Scientist: This site mixes acidic side chains with hydrophobic ones across strands and loops, so a binder must cover greasy surface without stranding charges away from water. The target is a DUF2500 family protein from Bacillota.

Its sequence is: MKKEEAIIRVEATLVNKQTANYNAVEGLEDPMEMYELDFEANGKIVSFEVSIFEYQVVEVGMKGLLVYKGVDLISFGNWIKDFKMK

The starting nanobody, numbered sequentially along the chain, is: QVQLQESGGGLVQPGGSLRLSCAASGFDFQFYRFSWVRQAPGEGREWVSYIGRKSLYKYYARSVKGRFTIARDNVKNTLYLLMDSLKSDDTAVYYCARPGLKLGQPFDYDHWGQGTQVTVSS

Co-folded model of the target and the binder:
Amino acid sequence: MKKEEAIIRVEATLVNKQTANYNAVEGLEDPMEMYELDFEANGKIVSFEVSIFEYQVVEVGMKGLLVYKGVDLISFGNWIKDFKMK
Amino acid sequence: QVQLQESGGGLVQPGGSLRLSCAASGFDFQFYRFSWVRQAPGEGREWVSYIGRKSLYKYYARSVKGRFTIARDNVKNTLYLLMDSLKSDDTAVYYCARPGLKLGQPFDYDHWGQGTQVTVSS
């Protein structure tokens, strides 16, 4: 990989959240449970695939500092925190 | 114009491996989720695998889990299916398929590729 992704810190608003749950779909090995968050920052939408833990602690309309690296949501306000610290 | 173009199919022996590619153009690849779907002769279409926009959610059909790996490269606008331990039952035309943007409708495909033939001969 020739390009290292930068950590981005930006004030953002949660503008959308989506979930899907497909427990009894033929052919699936495991239940399909998916959670997404969409933020508006600086006039554009930034989206993330998140855990249920992250999904359930936020609501549309919340504003705060969004910190992310590439596709990875690191933190959002005081609601989603980075648990990768040692 | 939205286009999906599969490649990488071919003839392979049982136990062999193949990598399928699906090159995308005419739309912003990174905002879409994708499936691989296959169709054996005389059969209906069978869902194989699904990948989310950021590659954090990957799902597999029971028949292929543990043998197939879905992946994507949002820089190259390419979807992949890595197939290992191939069996004769995997013989089919493989399609990449694009659902619409609503997460709650992940199997409502609005575009399909042309397909690539995979043949596993005994």

Colleague: All structures and binding effects here come from prediction, not from laboratory measurement. Each round mutates the parent sequence, the best design so far.

Scientist: What does K54N do in CDR2?

Colleague: It ranks higher and joins the parent sequence. Lys54 lies against target Glu49 and Val71, whereas Asn54 hydrogen-bonds to the Glu49 backbone. Binder Arg33 gains a salt bridge to that glutamate and binder Arg53 settles against it, so the shorter side chain may make room for them.

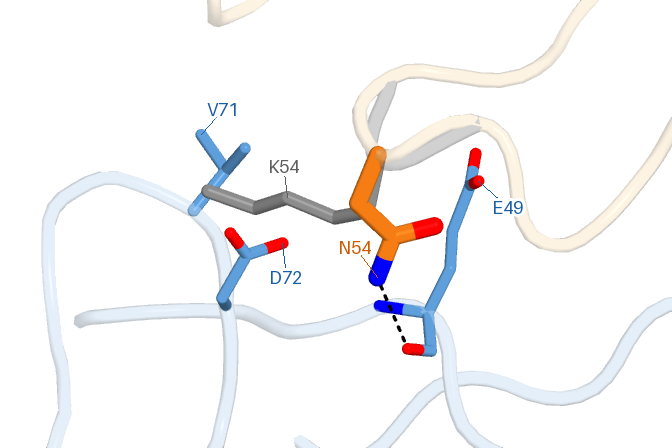
K54N near target Glu49, Val71 and Asp72, with the old binder laid onto the new pose, the old side chain gray, the new orange and target residues blue. Throughout, dashed lines are the polar contacts of just the one model drawn; only those that persist from model to model count as bonds in the text.

Scientist: And G52K together with N54Y?

Colleague: The pair ranks far lower. Gly52 only grazes target Glu49 and Asn54 bonds to its backbone, but the variant cannot be placed reliably. Crowding is plausible, though neither mutation can be blamed alone.

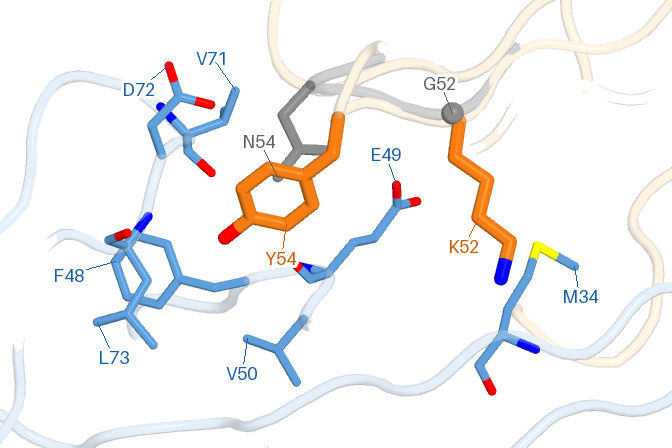
G52K and N54Y laid onto the earlier pose, near target Met34, Glu49 and Val71.

Scientist: What about D28P in CDR1?

Colleague: It is predicted to be harmful. Neither residue keeps a stable contact with the target, but binder Gln30 loses its hydrogen bond to target Glu5. Proline may act indirectly, by restricting the loop's shape.

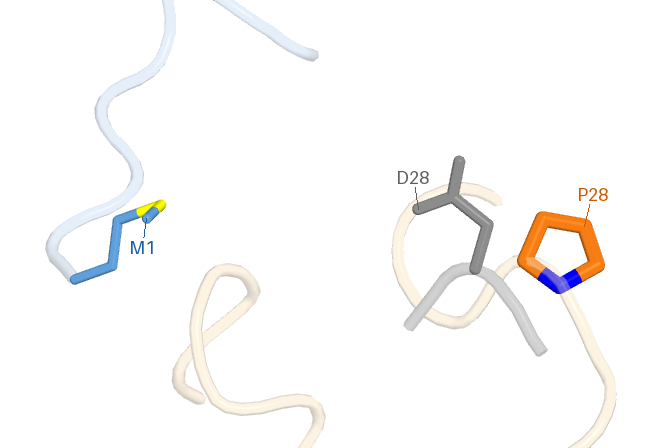
D28P with target Met1.

Scientist: Suppose Y57V and Y59S come together.

Colleague: They are expected to reduce affinity greatly. Between them, the tyrosines cover target Met32, Glu33, Met34 and Glu49, and hydrogen-bond to the backbone of Glu33, Tyr35 and Val50. Valine and serine hardly reach the surface, probably being too short for either job.

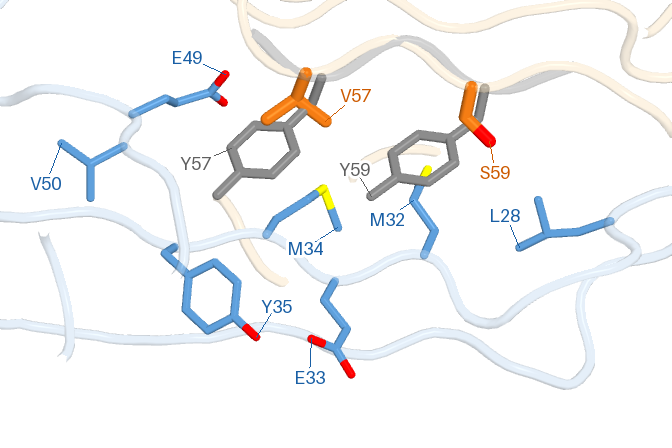
Y57V and Y59S with target Met32, Glu33, Met34, Tyr35, Glu49 and Val50.

Scientist: How does L56F fare?

Colleague: It ranks lower. Leu56 rests on target Val50, while phenylalanine finds no lasting contact, and binder Asn54 loses its bond to the target backbone. Hydrophobicity alone seems insufficient here.

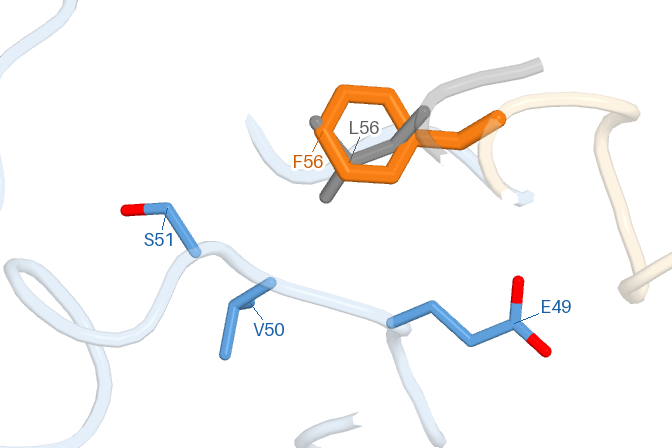
L56F with target Glu49, Val50 and Ser51.

Scientist: What happens with Q30R?

Colleague: That is expected to reduce affinity. Gln30 hydrogen-bonds to target Glu5 and touches target Val71. Arginine makes a salt bridge to Glu5 but gives up the valine, suggesting that charge pairing does not repay the lost fit.

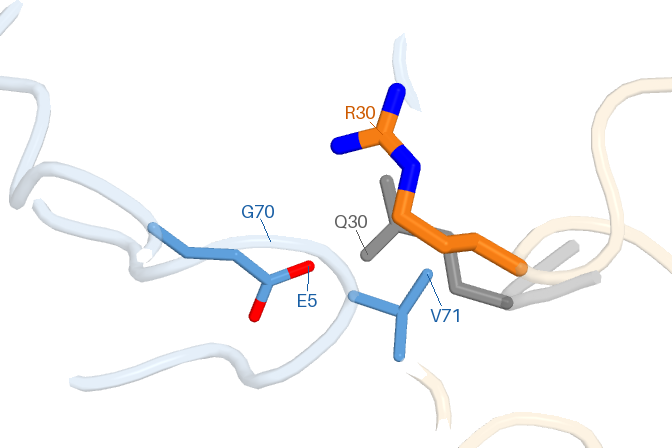
Q30R with target Glu5, Gly70 and Val71.

Scientist: And N54R?

Colleague: It ranks lower. Arginine retains the hydrogen bond to the target's Glu49 backbone, adds a salt bridge with target Glu54 and leans on target Asp72. These contacts do not explain the drop.

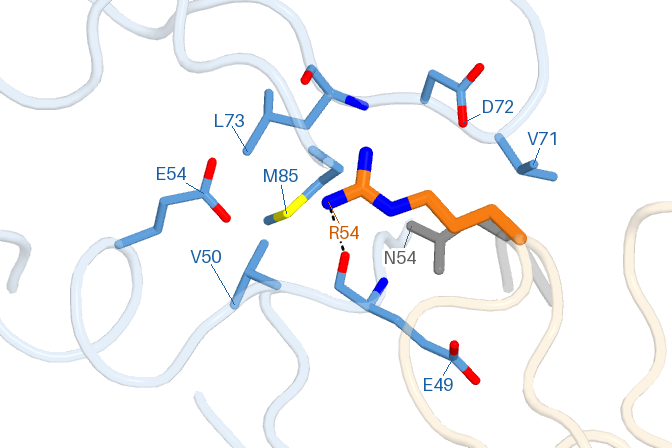
N54R with target Glu49, Glu54 and Asp72.

Scientist: What does L56K do?

Colleague: This mutation is predicted to be harmful. Leucine's contact with target Val50 disappears, and lysine finds no steady partner despite the acidic surface. Binder Asn54 also moves its side-chain hydrogen bond from the target's Glu49 backbone to Asp72.

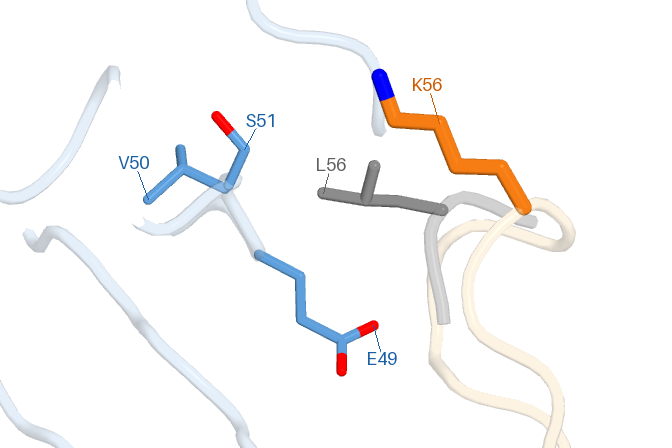
L56K with target Glu49, Val50 and Ser51.

Scientist: And L56V at the same position?

Colleague: It ranks far lower. There is no trustworthy pose to compare with leucine's hold on target Val50. Valine is shorter and branches closer to the backbone, which might matter, but that is conjecture.

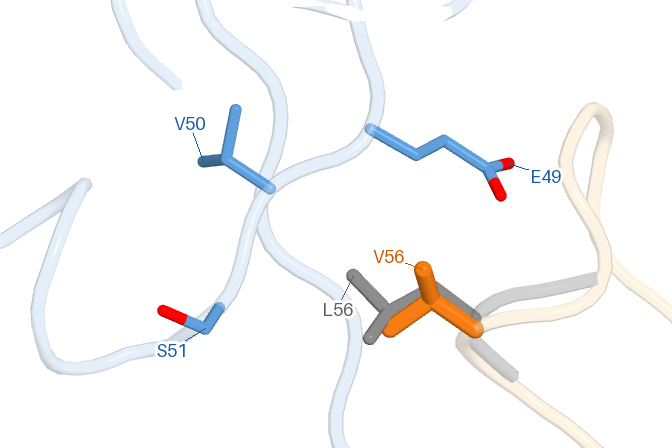
L56V with target Glu49, Val50 and Ser51.

Scientist: How about Q30Y?

Colleague: It is expected to reduce affinity. Tyrosine keeps the contact with target Val71 but drops the hydrogen bond to target Glu5, the reverse of arginine's trade. Glutamine may suit this spot because it manages both.

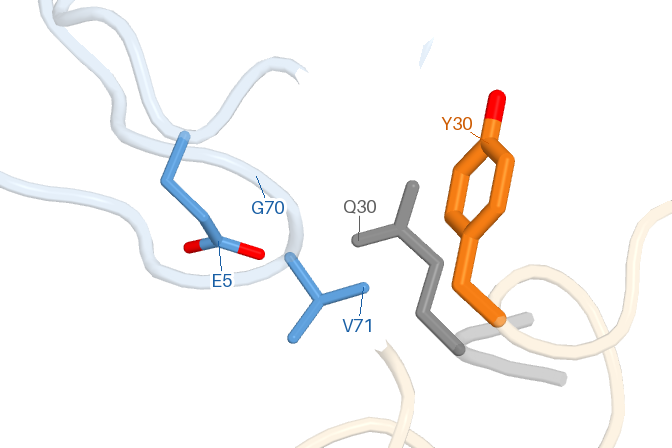
Q30Y with target Glu5, Gly70 and Val71.

Scientist: What comes of L56T?

Colleague: Threonine ranks lower. It fails to hold target Val50, and binder Arg33 and Asn54 lose their bonds to target Glu49. Since aromatic, charged and smaller replacements all fall short, leucine's particular length and shape appear to matter.

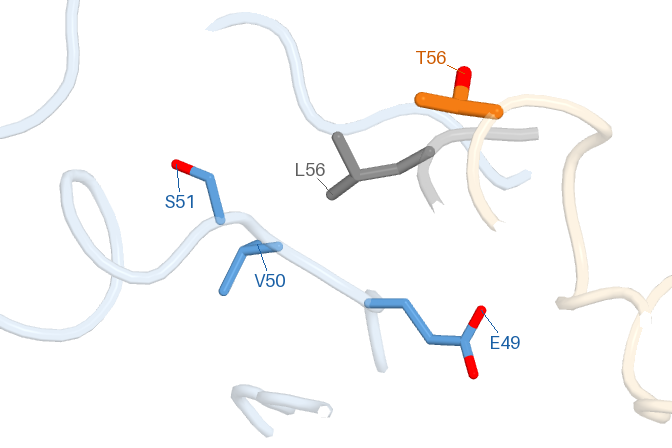
L56T with target Glu49, Val50 and Ser51.

Scientist: What if a round combines Y59E with L103I in CDR3?

Colleague: The combination is predicted to be harmful. Glu59 touches target Leu28 and Met32 but lacks tyrosine's hydrogen bond to the target's Glu33 backbone. Ile103 keeps leucine's contacts with target Gln18, Ala20 and Met34, adding Glu36 and a backbone bond to Tyr22. The lost bond is a suspect, but the two effects cannot be separated.

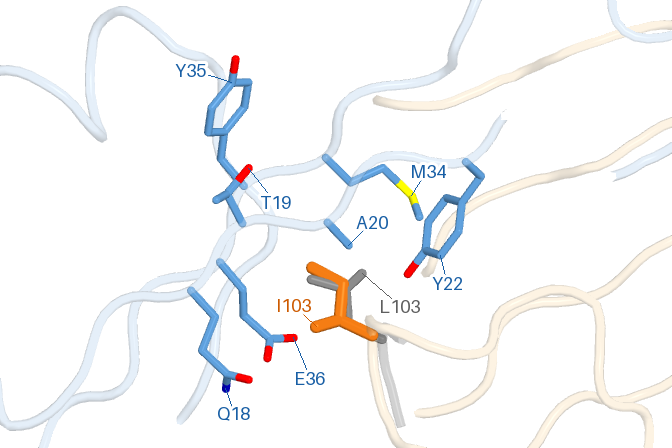
L103I with target Gln18, Ala20, Tyr22, Met34 and Glu36.

Scientist: And G104S with Q105E, both in CDR3?

Colleague: Together they rank higher, and both enter the parent sequence. Ser104 preserves glycine's backbone hydrogen bond to target Tyr22, while Glu105 loses the one glutamine makes. Elsewhere, binder Val75 and Lys76 meet target Lys2. The contacts offer no clear explanation, and neither mutation earns the credit alone.

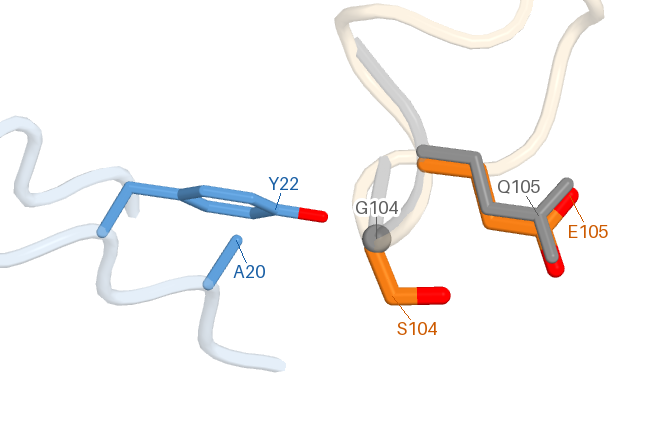
G104S and Q105E with target Ala20 and Tyr22.

Scientist: What does L103F do?

Colleague: It is expected to enhance affinity, and it is carried forward. Phenylalanine retains leucine's contacts with target Gln18, Thr19, Ala20 and Met34, and extends to Tyr35, Glu36 and Glu49. The broad ring probably covers these strands more fully, including the carbon stems of the glutamates.

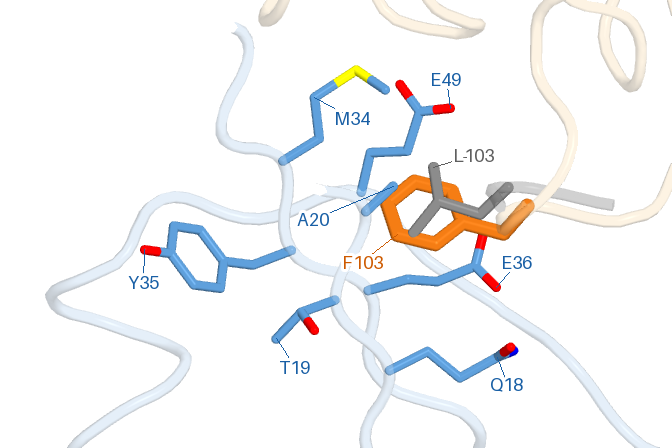
L103F with target Gln18, Thr19, Ala20, Met34, Tyr35, Glu36 and Glu49.

Scientist: And Y59K on its own?

Colleague: It is predicted to be very harmful. Tyr59 lies across target Met32 and Met34 and bonds to the Glu33 backbone, whereas lysine touches only target Leu28 and Met32. The backbone pairing of binder Tyr60 with target Glu29 also goes. This round isolates position 59, suggesting that a ring with a polar tip anchors this stretch.

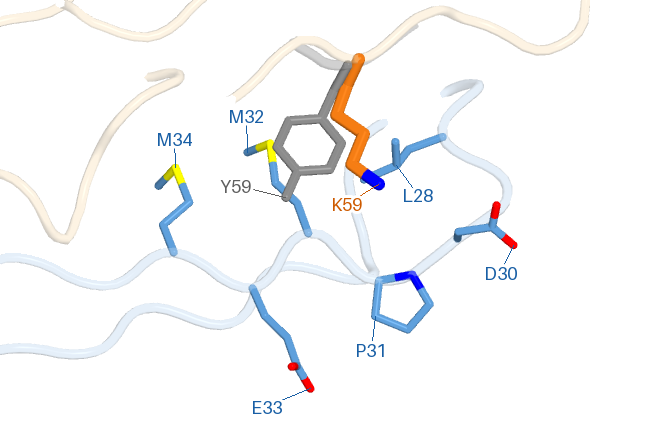
Y59K with target Leu28, Met32, Glu33 and Met34.

Scientist: How do R53L and Y59F fare together?

Colleague: They rank far lower. Leu53 stays against target Glu49 and Val71 but forfeits arginine's salt bridge to target Glu36 and hydrogen bond to the Ser47 backbone. Phe59 still covers both target methionines but has no hydroxyl for the Glu33 backbone. With the packing preserved, the polar bonds look important, though each mutation's share is unknown.

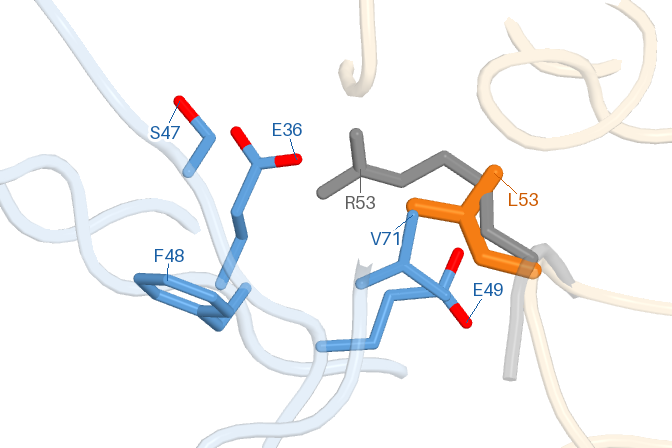
R53L with target Glu36, Ser47, Glu49 and Val71.

Scientist: What about L56Y with Y59G?

Colleague: That pair is expected to reduce affinity sharply. Tyr56 contacts target Ser51 instead of Val50. Gly59, lacking a side chain, gives up target Met32, Met34 and the Glu33 bond, and merely brushes Tyr22. Either change could contribute.

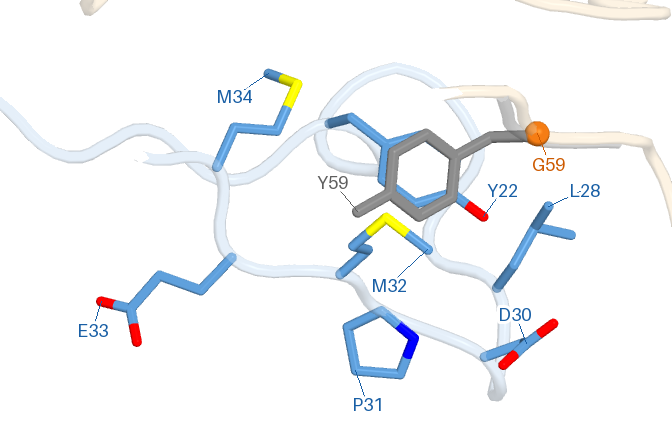
Y59G with target Tyr22, Met32, Glu33 and Met34.

Scientist: Which design is best overall?

Colleague: The one carrying K54N, L103F, G104S and Q105E. It ranks far higher than the start, and its interface is predicted with confidence.

Its sequence is: QVQLQESGGGLVQPGGSLRLSCAASGFDFQFYRFSWVRQAPGEGREWVSYIGRNSLYKYYARSVKGRFTIARDNVKNTLYLLMDSLKSDDTAVYYCARPGLKFSEPFDYDHWGQGTQVTVSS

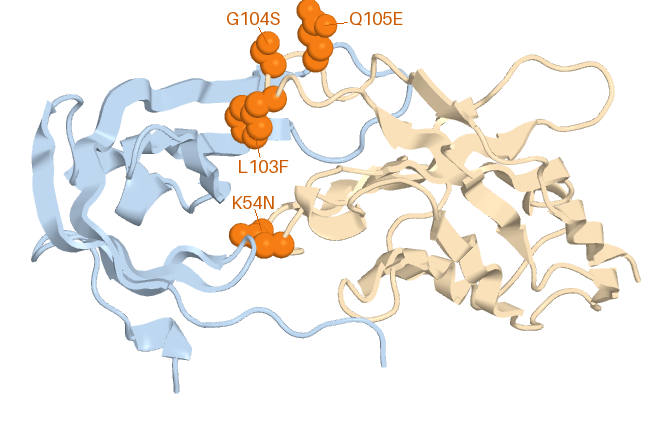
The whole final complex, with the target pale blue, the binder pale orange and side chains that differ from the start as orange spheres.

Scientist: So what does this target want from a binder?

Colleague: The predictions favor aromatic rings around the target's Met32 and Met34: binder Phe103 for broad coverage, and Tyr57 and Tyr59, whose hydroxyls also reach the target backbone. Binder Arg33 and Arg53 supply positive charge to the patch formed by target Glu36 and Glu49, although Arg33 is never varied and Arg53 never alone. The favored binder also has a small amide at 54 for the target's Glu49 backbone, leucine at 56 against target Val50, and glutamine at 30 spanning target Glu5 and Val71. Its Ser104 and Glu105 are supported only as a pair.

The predictions argue against replacing those tyrosines or Leu56, putting proline at 28, or enlarging 52 and 54 together. They also discourage adding positive charge simply because the target is acidic: at binder positions 30 and 54, even a new salt bridge comes with a lower rank.